The starting design is a 76-residue minibinder that lays its second and third helices against the target, 2-amino-4-hydroxy-6-hydroxymethyldihydropteridine pyrophosphokinase from Bacteroides. All structures and binding outcomes described here are computed rather than measured.

Target sequence: MKKCVVCIGSNYNRKESLAFARRKLMELFSPVCFSVEQETLPVNIKNRSLFSNQVAVFFSELKEEEVKVELRKIEEAAGRSFENNKKGIIVLDIDLLLFHHRILKPEDMKREYILKGIEEIMNSETYRML

Starting design: SRLSPEEARMLRLIQRLIAEEDEEDDSEEGRDLRAAKRFFREAYRDLMRRVARARDRREAARIVRAHRGVYRLFLQ

This is the structural model for those sequences.
Amino acid sequence: MKKCVVCIGSNYNRKESLAFARRKLMELFSPVCFSVEQETLPVNIKNRSLFSNQVAVFFSELKEEEVKVELRKIEEAAGRSFENNKKGIIVLDIDLLLFHHRILKPEDMKREYILKGIEEIMNSETYRML
Amino acid sequence: SRLSPEEARMLRLIQRLIAEEDEEDDSEEGRDLRAAKRFFREAYRDLMRRVARARDRREAARIVRAHRGVYRLFLQ
């Protein structure tokens, strides 16, 4: 099985959006280990809404591209659209940060909220059981 | 040293583990591992710069603890 690390992010209906993502990830990839939700400042100057972010770790037999396809399906089901993204409205983004030994998003892997989420997961009872 | 002996030893072990040579593995996995080790070596340098600029020992320790998890995740 291949280790996957994702970041779940939203700046619109944040609690509902993150809850939806957690349910879908658990349906597809269970067991999944989640960090707590973290609130972060916006990086997009068009929309000054706060983000909620949450890190998740799971293992999958899927190929990297197949995992990406499933994540995009969840984003679209939550209401991701081109129009919203142009306005800076991020209903749900689920970014694959690490797949097996491949670091897909190195700049994101350096961010404080990502590092904090990973540290929390690595110290959790849930992760030890994976 | 602004770090406890335990924290300093942890960082040295991580640095040693990510410095392993596997240049002979030309597979996709071998290339991915080399790229990841390069990323973690650069991240380690950045971490140590942040530790050096920390206000005090407590802040330095916090920075180190916040970063150790990503190395454990990758190595496991």
């Amino acid at each position: 099985m291949k280790k996957c690390v994702v970041c779940i992010g939203s700046n619109y209906n944040r609690k509902e959006s993150l809850a939806f993502a957690r349910r879908k990830l658990m349906e597809l990839f269970s067991p999944v280990c989640f960090s707590v939700e973290q609130e972060t400042l916006p990086v997009n100057i068009k929309n000054r809404s706060l983000f909620s972010n949450q890190v998740a770790v799971f293992f999958s037999e899927l190929k990297e591209e197949e995992v990406k396809v499933e994540l995009r399906k969840i984003e679209e089901a939550a209401g991701r659209s081109f129009e919203n993204n142009k306005k800076g409205i991020i209903v749900l983004d689920i970014d694959l940060l690490l797949f097996h030994h491949r670091i897909l998003k190195p700049e994101d892997m350096k961010r404080e909220y990502i590092l904090k989420g990973i540290e929390e997961i690595m110290n959790s009872e849930t992760y030890r059981m994976l | 040293s602004r770090l406890s002996p335990e924290e300093a030893r942890m960082l040295r072990l991580i640095q040693r583990l990510i410095a392993e040579e596997d240049e002979e593995d030309d597979s996709e996995e071998g290339r991915d591992l080399r790229a990841a080790k390069r990323f973690f070596r650069e991240a380690y340098r950045d971490l140590m710069r942040r530790v050096a600029r920390a206000r005090d020992r407590r802040e330095a320790a916090r920075i180190v603890r916040a970063h150790r998890g990503v190395y454990r995740l990758f190595l496991q």

The binder's helix 2 runs along the target's His100 to Ile103 loop. Helix 3 lies against the target helix bearing Leu115, Ile118, Glu119 and Met122, and reaches a strand at target Lys3 and Val5. Each design below makes swaps in the parent sequence, the best binder so far. Swapped residues belong to the binder, and the residues they touch belong to the target.

The first design is Phe40Glu/Arg65Trp/Val70Leu. Phe40 rests on Ile103, Arg65 grazes Glu119, and Val70 sits against Leu115 and Ile118. Computed binding goes down sharply, and no reliable pose emerges. Placing a carboxylate against isoleucine is a plausible cause, though crowding by leucine or tryptophan could contribute.

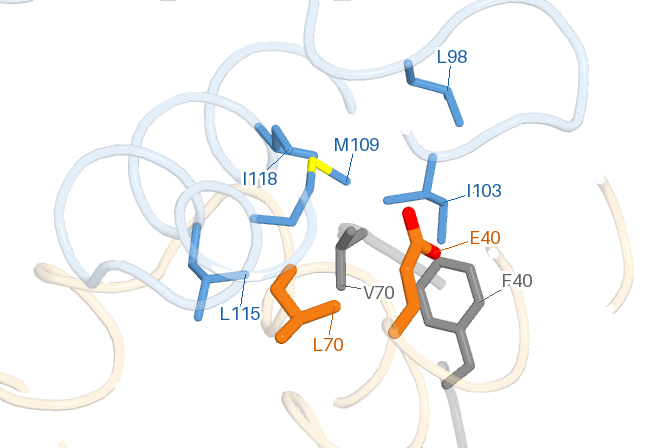
Val70Leu and Phe40Glu overlaid on the parent pose near target Ile103, Leu115 and Ile118, with old side chains gray, new ones orange and target residues blue. Only one of the repeated predictions is pictured each time, with dashes for its possible hydrogen bonds; the text counts only contacts that most of the models share.

Ala66Leu/Gly69Ala changes two small residues in helix 3. Ala66 hardly reaches Leu115, Lys116 and Glu119, while Gly69 makes a backbone hydrogen bond to Glu119. The design outperforms in silico and becomes the parent sequence. Leu66 now packs against all three of its neighbours, and Ala69 against Ile118 and Glu119. Binder Arg62 and Arg65 gain salt bridges to Glu112 and Glu119, while Arg68 loses its own. The added carbon probably fills spare room, and alanine also suits a helix better than glycine.

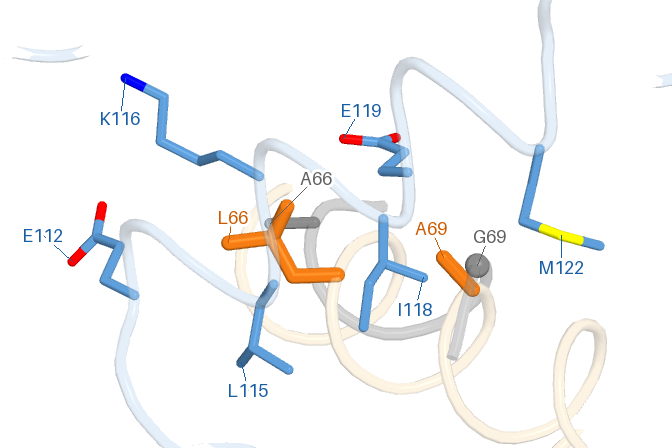
Ala66Leu and Gly69Ala beside target Leu115, Lys116, Ile118 and Glu119.

In Asp32Ala/Arg72Glu/Phe74Val, the outgoing Asp32 forms a salt bridge with Arg102, Arg72 hydrogen bonds to the Met122 backbone and Asn123, and Phe74 contacts Leu98 and His101. This design is expected to be a much stronger binder, and all three swaps are carried forward. Ala32 still touches His101 and Arg102, and Glu72 still touches Met122, but the polar bonds are gone. Val74 meets Leu98 and Ile103 and makes a backbone hydrogen bond to His101. The smaller valine may let the helix settle against the loop, although no single swap can take the credit.

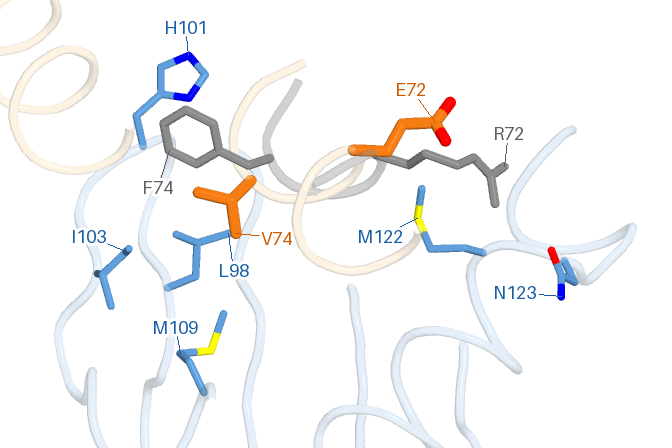
Phe74Val and Arg72Glu with target Leu98, His101, Ile103, Met122 and Asn123.

Leu33Gln/Ala69Val/Glu72Phe alters the residues resting, respectively, on His101, on Ile118, Glu119 and Met122, and on Met122 alone. The combination is predicted to weaken binding greatly, leaving no dependable pose. Branched valine may fit poorly in the space alanine occupies, and glutamine makes the loop contact more polar.

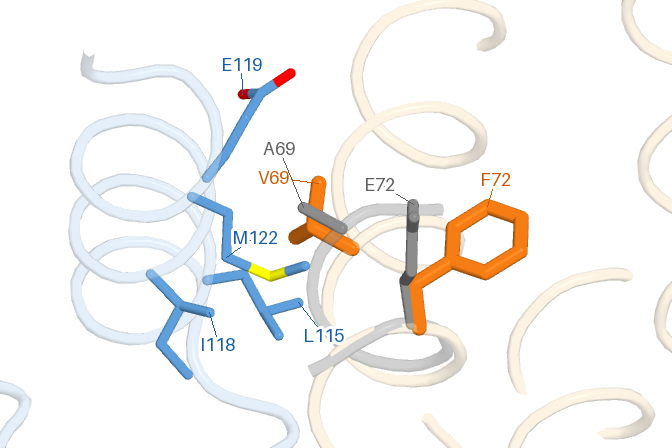
Ala69Val and Glu72Phe near target Leu115, Ile118, Glu119 and Met122.

Glu28Gln/Ala36Gly/Ala69Met pairs a swap at Glu28, now without a lasting contact, with changes to the alanines on Ile103 and on the target helix. It underperforms in silico. Gln28 remains unengaged and Met69 adds Leu115 to its contacts, but Gly36 and binder Phe40 both lose Ile103. Looser packing on the loop may outweigh whatever methionine adds.

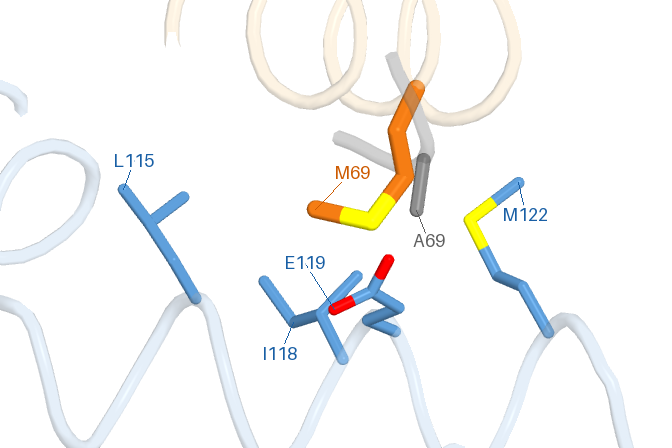
Ala69Met among target Leu115, Ile118, Glu119 and Met122.

Next comes Glu29Asp/Val74Met. Glu29 forms a salt bridge with target Lys2 and a hydrogen bond with His100, while Val74 lies against Leu98 and Ile103. Computed binding goes down steeply. Asp29, one carbon shorter, makes neither bond. Met74 keeps valine's contacts and adds packing on His101, yet binder Leu33, Ala36 and Phe40 all lose their hold on the loop. Lost reach and added bulk may together displace helix 2.

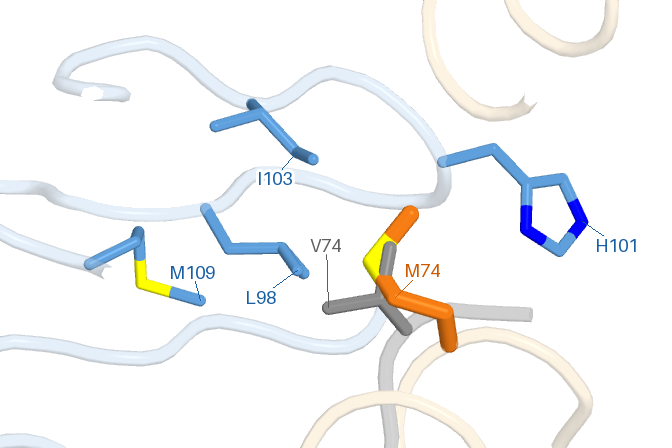
Val74Met beside target Leu98, His101 and Ile103.

Ala69Tyr/Leu73Trp puts aromatic rings in place of the alanine on the target helix and the leucine nestled among target Lys3, Val5, Ile118, Met122 and Tyr127. The result is expected to be a far weaker binder. Trp73 adds target Val57 and a hydrogen bond to Tyr127, but Tyr69 touches only Met122, and binder Ala36 and Val74 lose Ile103. The rings probably prop the binder away from the surface.

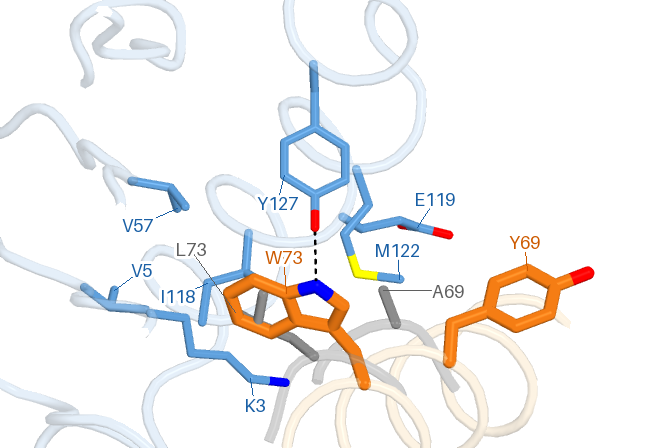
Leu73Trp and Ala69Tyr with target Lys3, Val5, Val57, Ile118, Met122 and Tyr127.

Glu29Pro/Phe39Asn replaces the glutamate bonded to target Lys2 and His100 and the ring covering Ile103, Pro106 and Lys110. Computed binding goes down. Pro29 still touches His100 but makes neither polar bond, and Asn39 finds no consistent partner. Helix 2 thus appears to lose support at both ends of the loop.

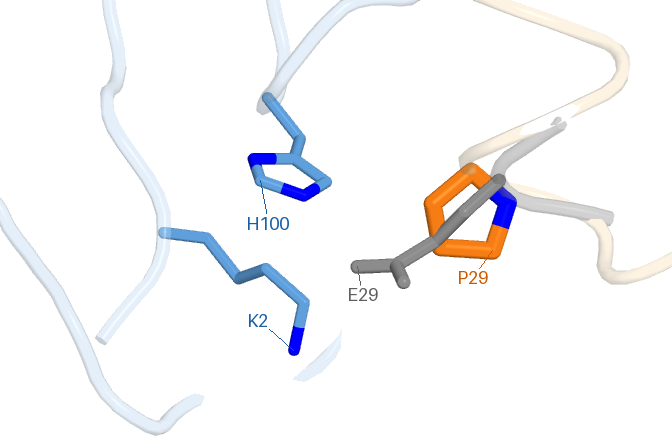
Glu29Pro near target Lys2 and His100.

Glu72Arg/Leu73Met restores the original arginine where glutamate touches Met122, and exchanges the leucine between the target's strand and helix. The pair is predicted to weaken binding. Arg72 touches Met122 without regaining its hydrogen bonds, while Met73 keeps all of leucine's contacts and adds target Val57. The contacts do not explain the decline.

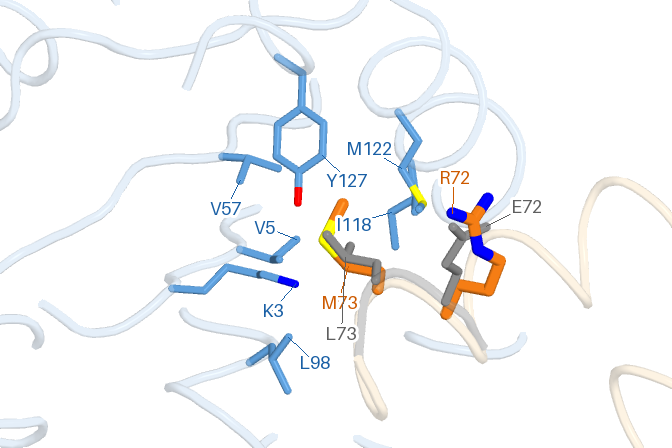
Leu73Met and Glu72Arg with target Lys3, Val5, Val57, Ile118, Met122 and Tyr127.

In Val70Arg/Glu72Val/Leu75Phe, the old residues sit on Leu115 and Ile118, touch Met122, and brush His101, respectively. The design underperforms badly in silico and cannot be placed with confidence. The likeliest difficulty is a long, charged arginine facing two hydrocarbon side chains, although the other swaps may contribute.

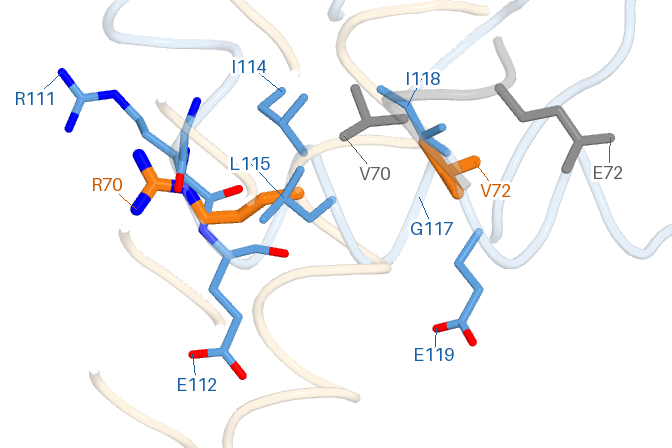
Val70Arg and Glu72Val overlaid on the parent pose near target Ile114, Leu115, Ile118 and Glu119.

Glu29Ala/Leu33Arg/Leu73Ile changes the partners of target Lys2 and His100, of His101, and of the pocket around target Val5. Computed binding goes down by a wide margin. Neither Ala29 nor Arg33 holds a stable contact, and Ile73 trades Tyr127 for Leu98. Binder Ala32 also loses His101 and Phe40 loses Ile103, suggesting that helix 2 lifts off the loop.

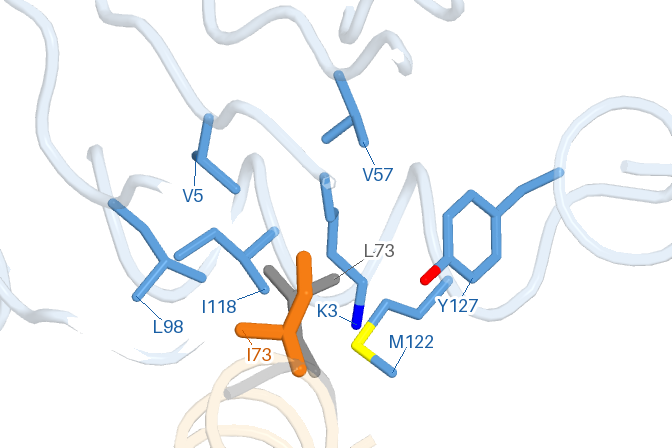
Leu73Ile among target Lys3, Val5, Leu98, Ile118, Met122 and Tyr127.

Leu33Arg/Leu73Gly replaces both the leucine on His101 and the one in the pocket. A much weaker binder is expected, and no convincing pose is found. Glycine presumably leaves the pocket empty, while arginine may be a poor substitute against the histidine ring.

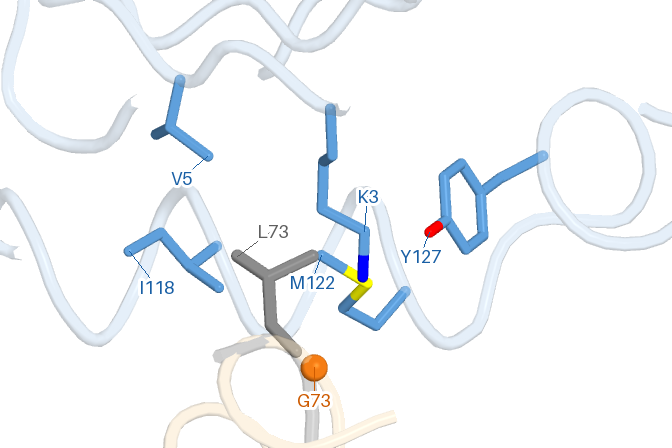
Leu73Gly with target Lys3, Val5, Ile118, Met122 and Tyr127.

Glu28Asp/Ala69Lys/Leu73Lys shortens the unengaged Glu28 and swaps two residues that both touch Ile118 and Met122. It is predicted to weaken binding severely, with no trustworthy pose. Burying two positive charges on this largely nonpolar surface, one beside target Lys3, is probably costly.

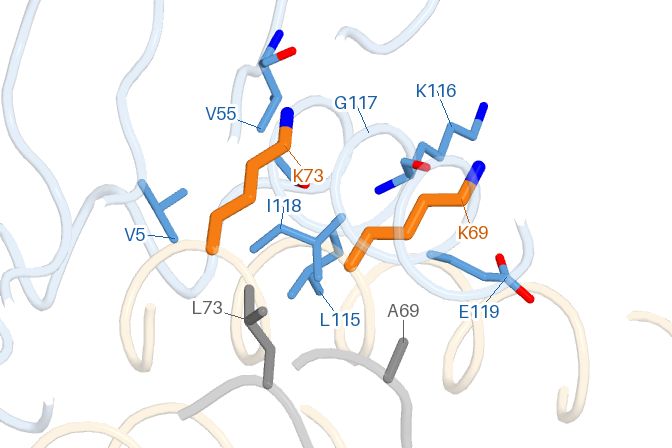
Leu73Lys and Ala69Lys overlaid on the parent pose near target Val5, Leu115, Ile118 and Glu119.

With Glu29Ile/Ala36His, the residues replaced are the glutamate bonded to target Lys2 and His100 and the alanine on Ile103. The design heavily underperforms in silico. Ile29 makes no lasting contact. His36 touches Ile103 and hydrogen bonds to the His101 backbone, but binder Ala32, Leu33 and Phe40 lose loop contacts. Its ring may act as a wedge, compounding the loss of the glutamate.

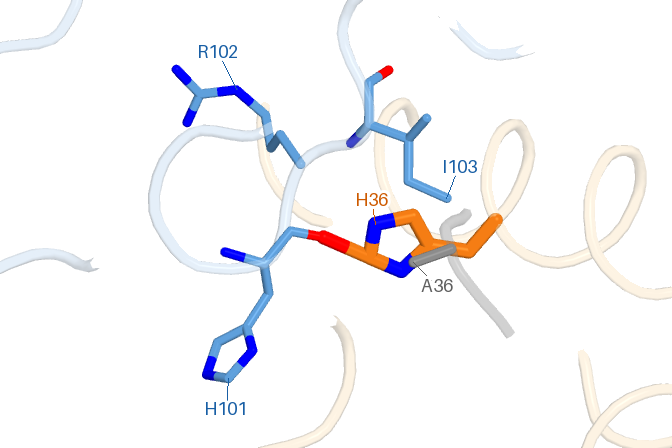
Ala36His beside target His101, Arg102 and Ile103.

Glu29Arg/Val70Ala reverses the charge facing target Lys2 and trims the valine on Leu115 and Ile118. Computed binding goes down markedly. Arg29 touches only His101, and Ala70 scarcely reaches either of valine's partners. Charge repulsion and an underfilled hydrophobic contact are both plausible causes.

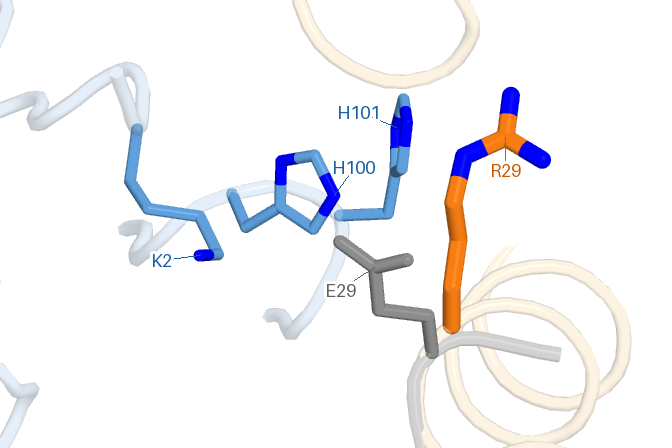
Glu29Arg near target Lys2, His100 and His101.

Leu66Glu/Leu73Ile replaces the leucine lying across Leu115, Lys116 and Glu119, together with the pocket leucine. The design is expected to be a far weaker binder and yields no reliable pose. An earlier design with Ile73 retains a pose, so suspicion falls on Glu66, which removes hydrophobic cover and puts negative charge near Glu119.

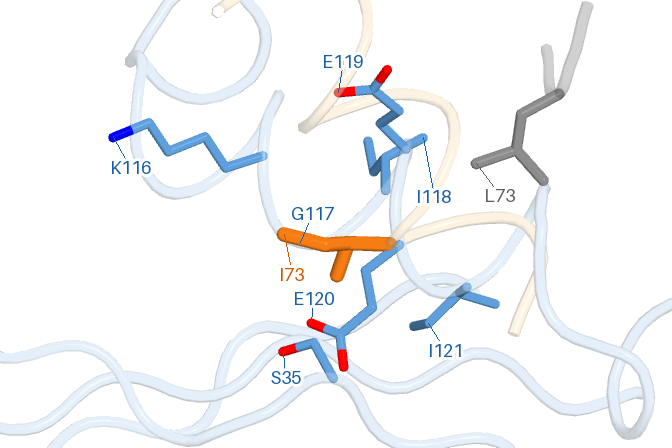
Leu73Ile overlaid on the parent pose near target Ile118, Glu119 and Ile121.

The best design overall is the third, carrying Asp32Ala/Ala66Leu/Gly69Ala/Arg72Glu/Phe74Val. It is expected to be a much stronger binder than the starting design, and its interface is modelled with confidence.

Final design: SRLSPEEARMLRLIQRLIAEEDEEDDSEEGRALRAAKRFFREAYRDLMRRVARARDRREAARIVRLHRAVYELVLQ

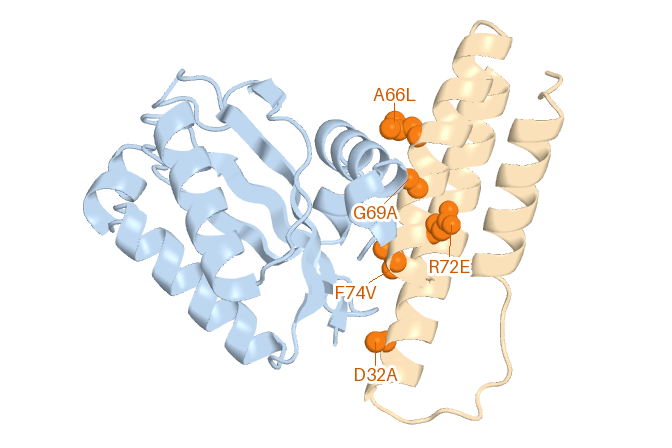
The whole final complex, with the target pale blue, the binder pale orange and side chains that differ from the start as orange spheres.

Against this target, the predictions favor closely fitted nonpolar side chains on helix 3: leucine at binder position 66 over Leu115, alanine at 69 and valine at 70 against Ile118, leucine at 73 in the pocket by target Val5, and valine at 74 against Leu98 and Ile103. On helix 2, they favor a glutamate at 29 that reaches target Lys2 and His100, alanines at 32 and 36, leucine at 33 on His101, and phenylalanines at 39 and 40 over Ile103. The preferred design also has glutamate at 72, although its polar partners are lost.

The predictions disfavor charges on the hydrophobic contacts, bulk at 36 or 69, trimming at 70 or 73, and every tested replacement of Glu29. Because swaps are always tested together, these preferences remain inferences. They suggest that an extra local contact is worth little if it loosens the fit against the target's loop.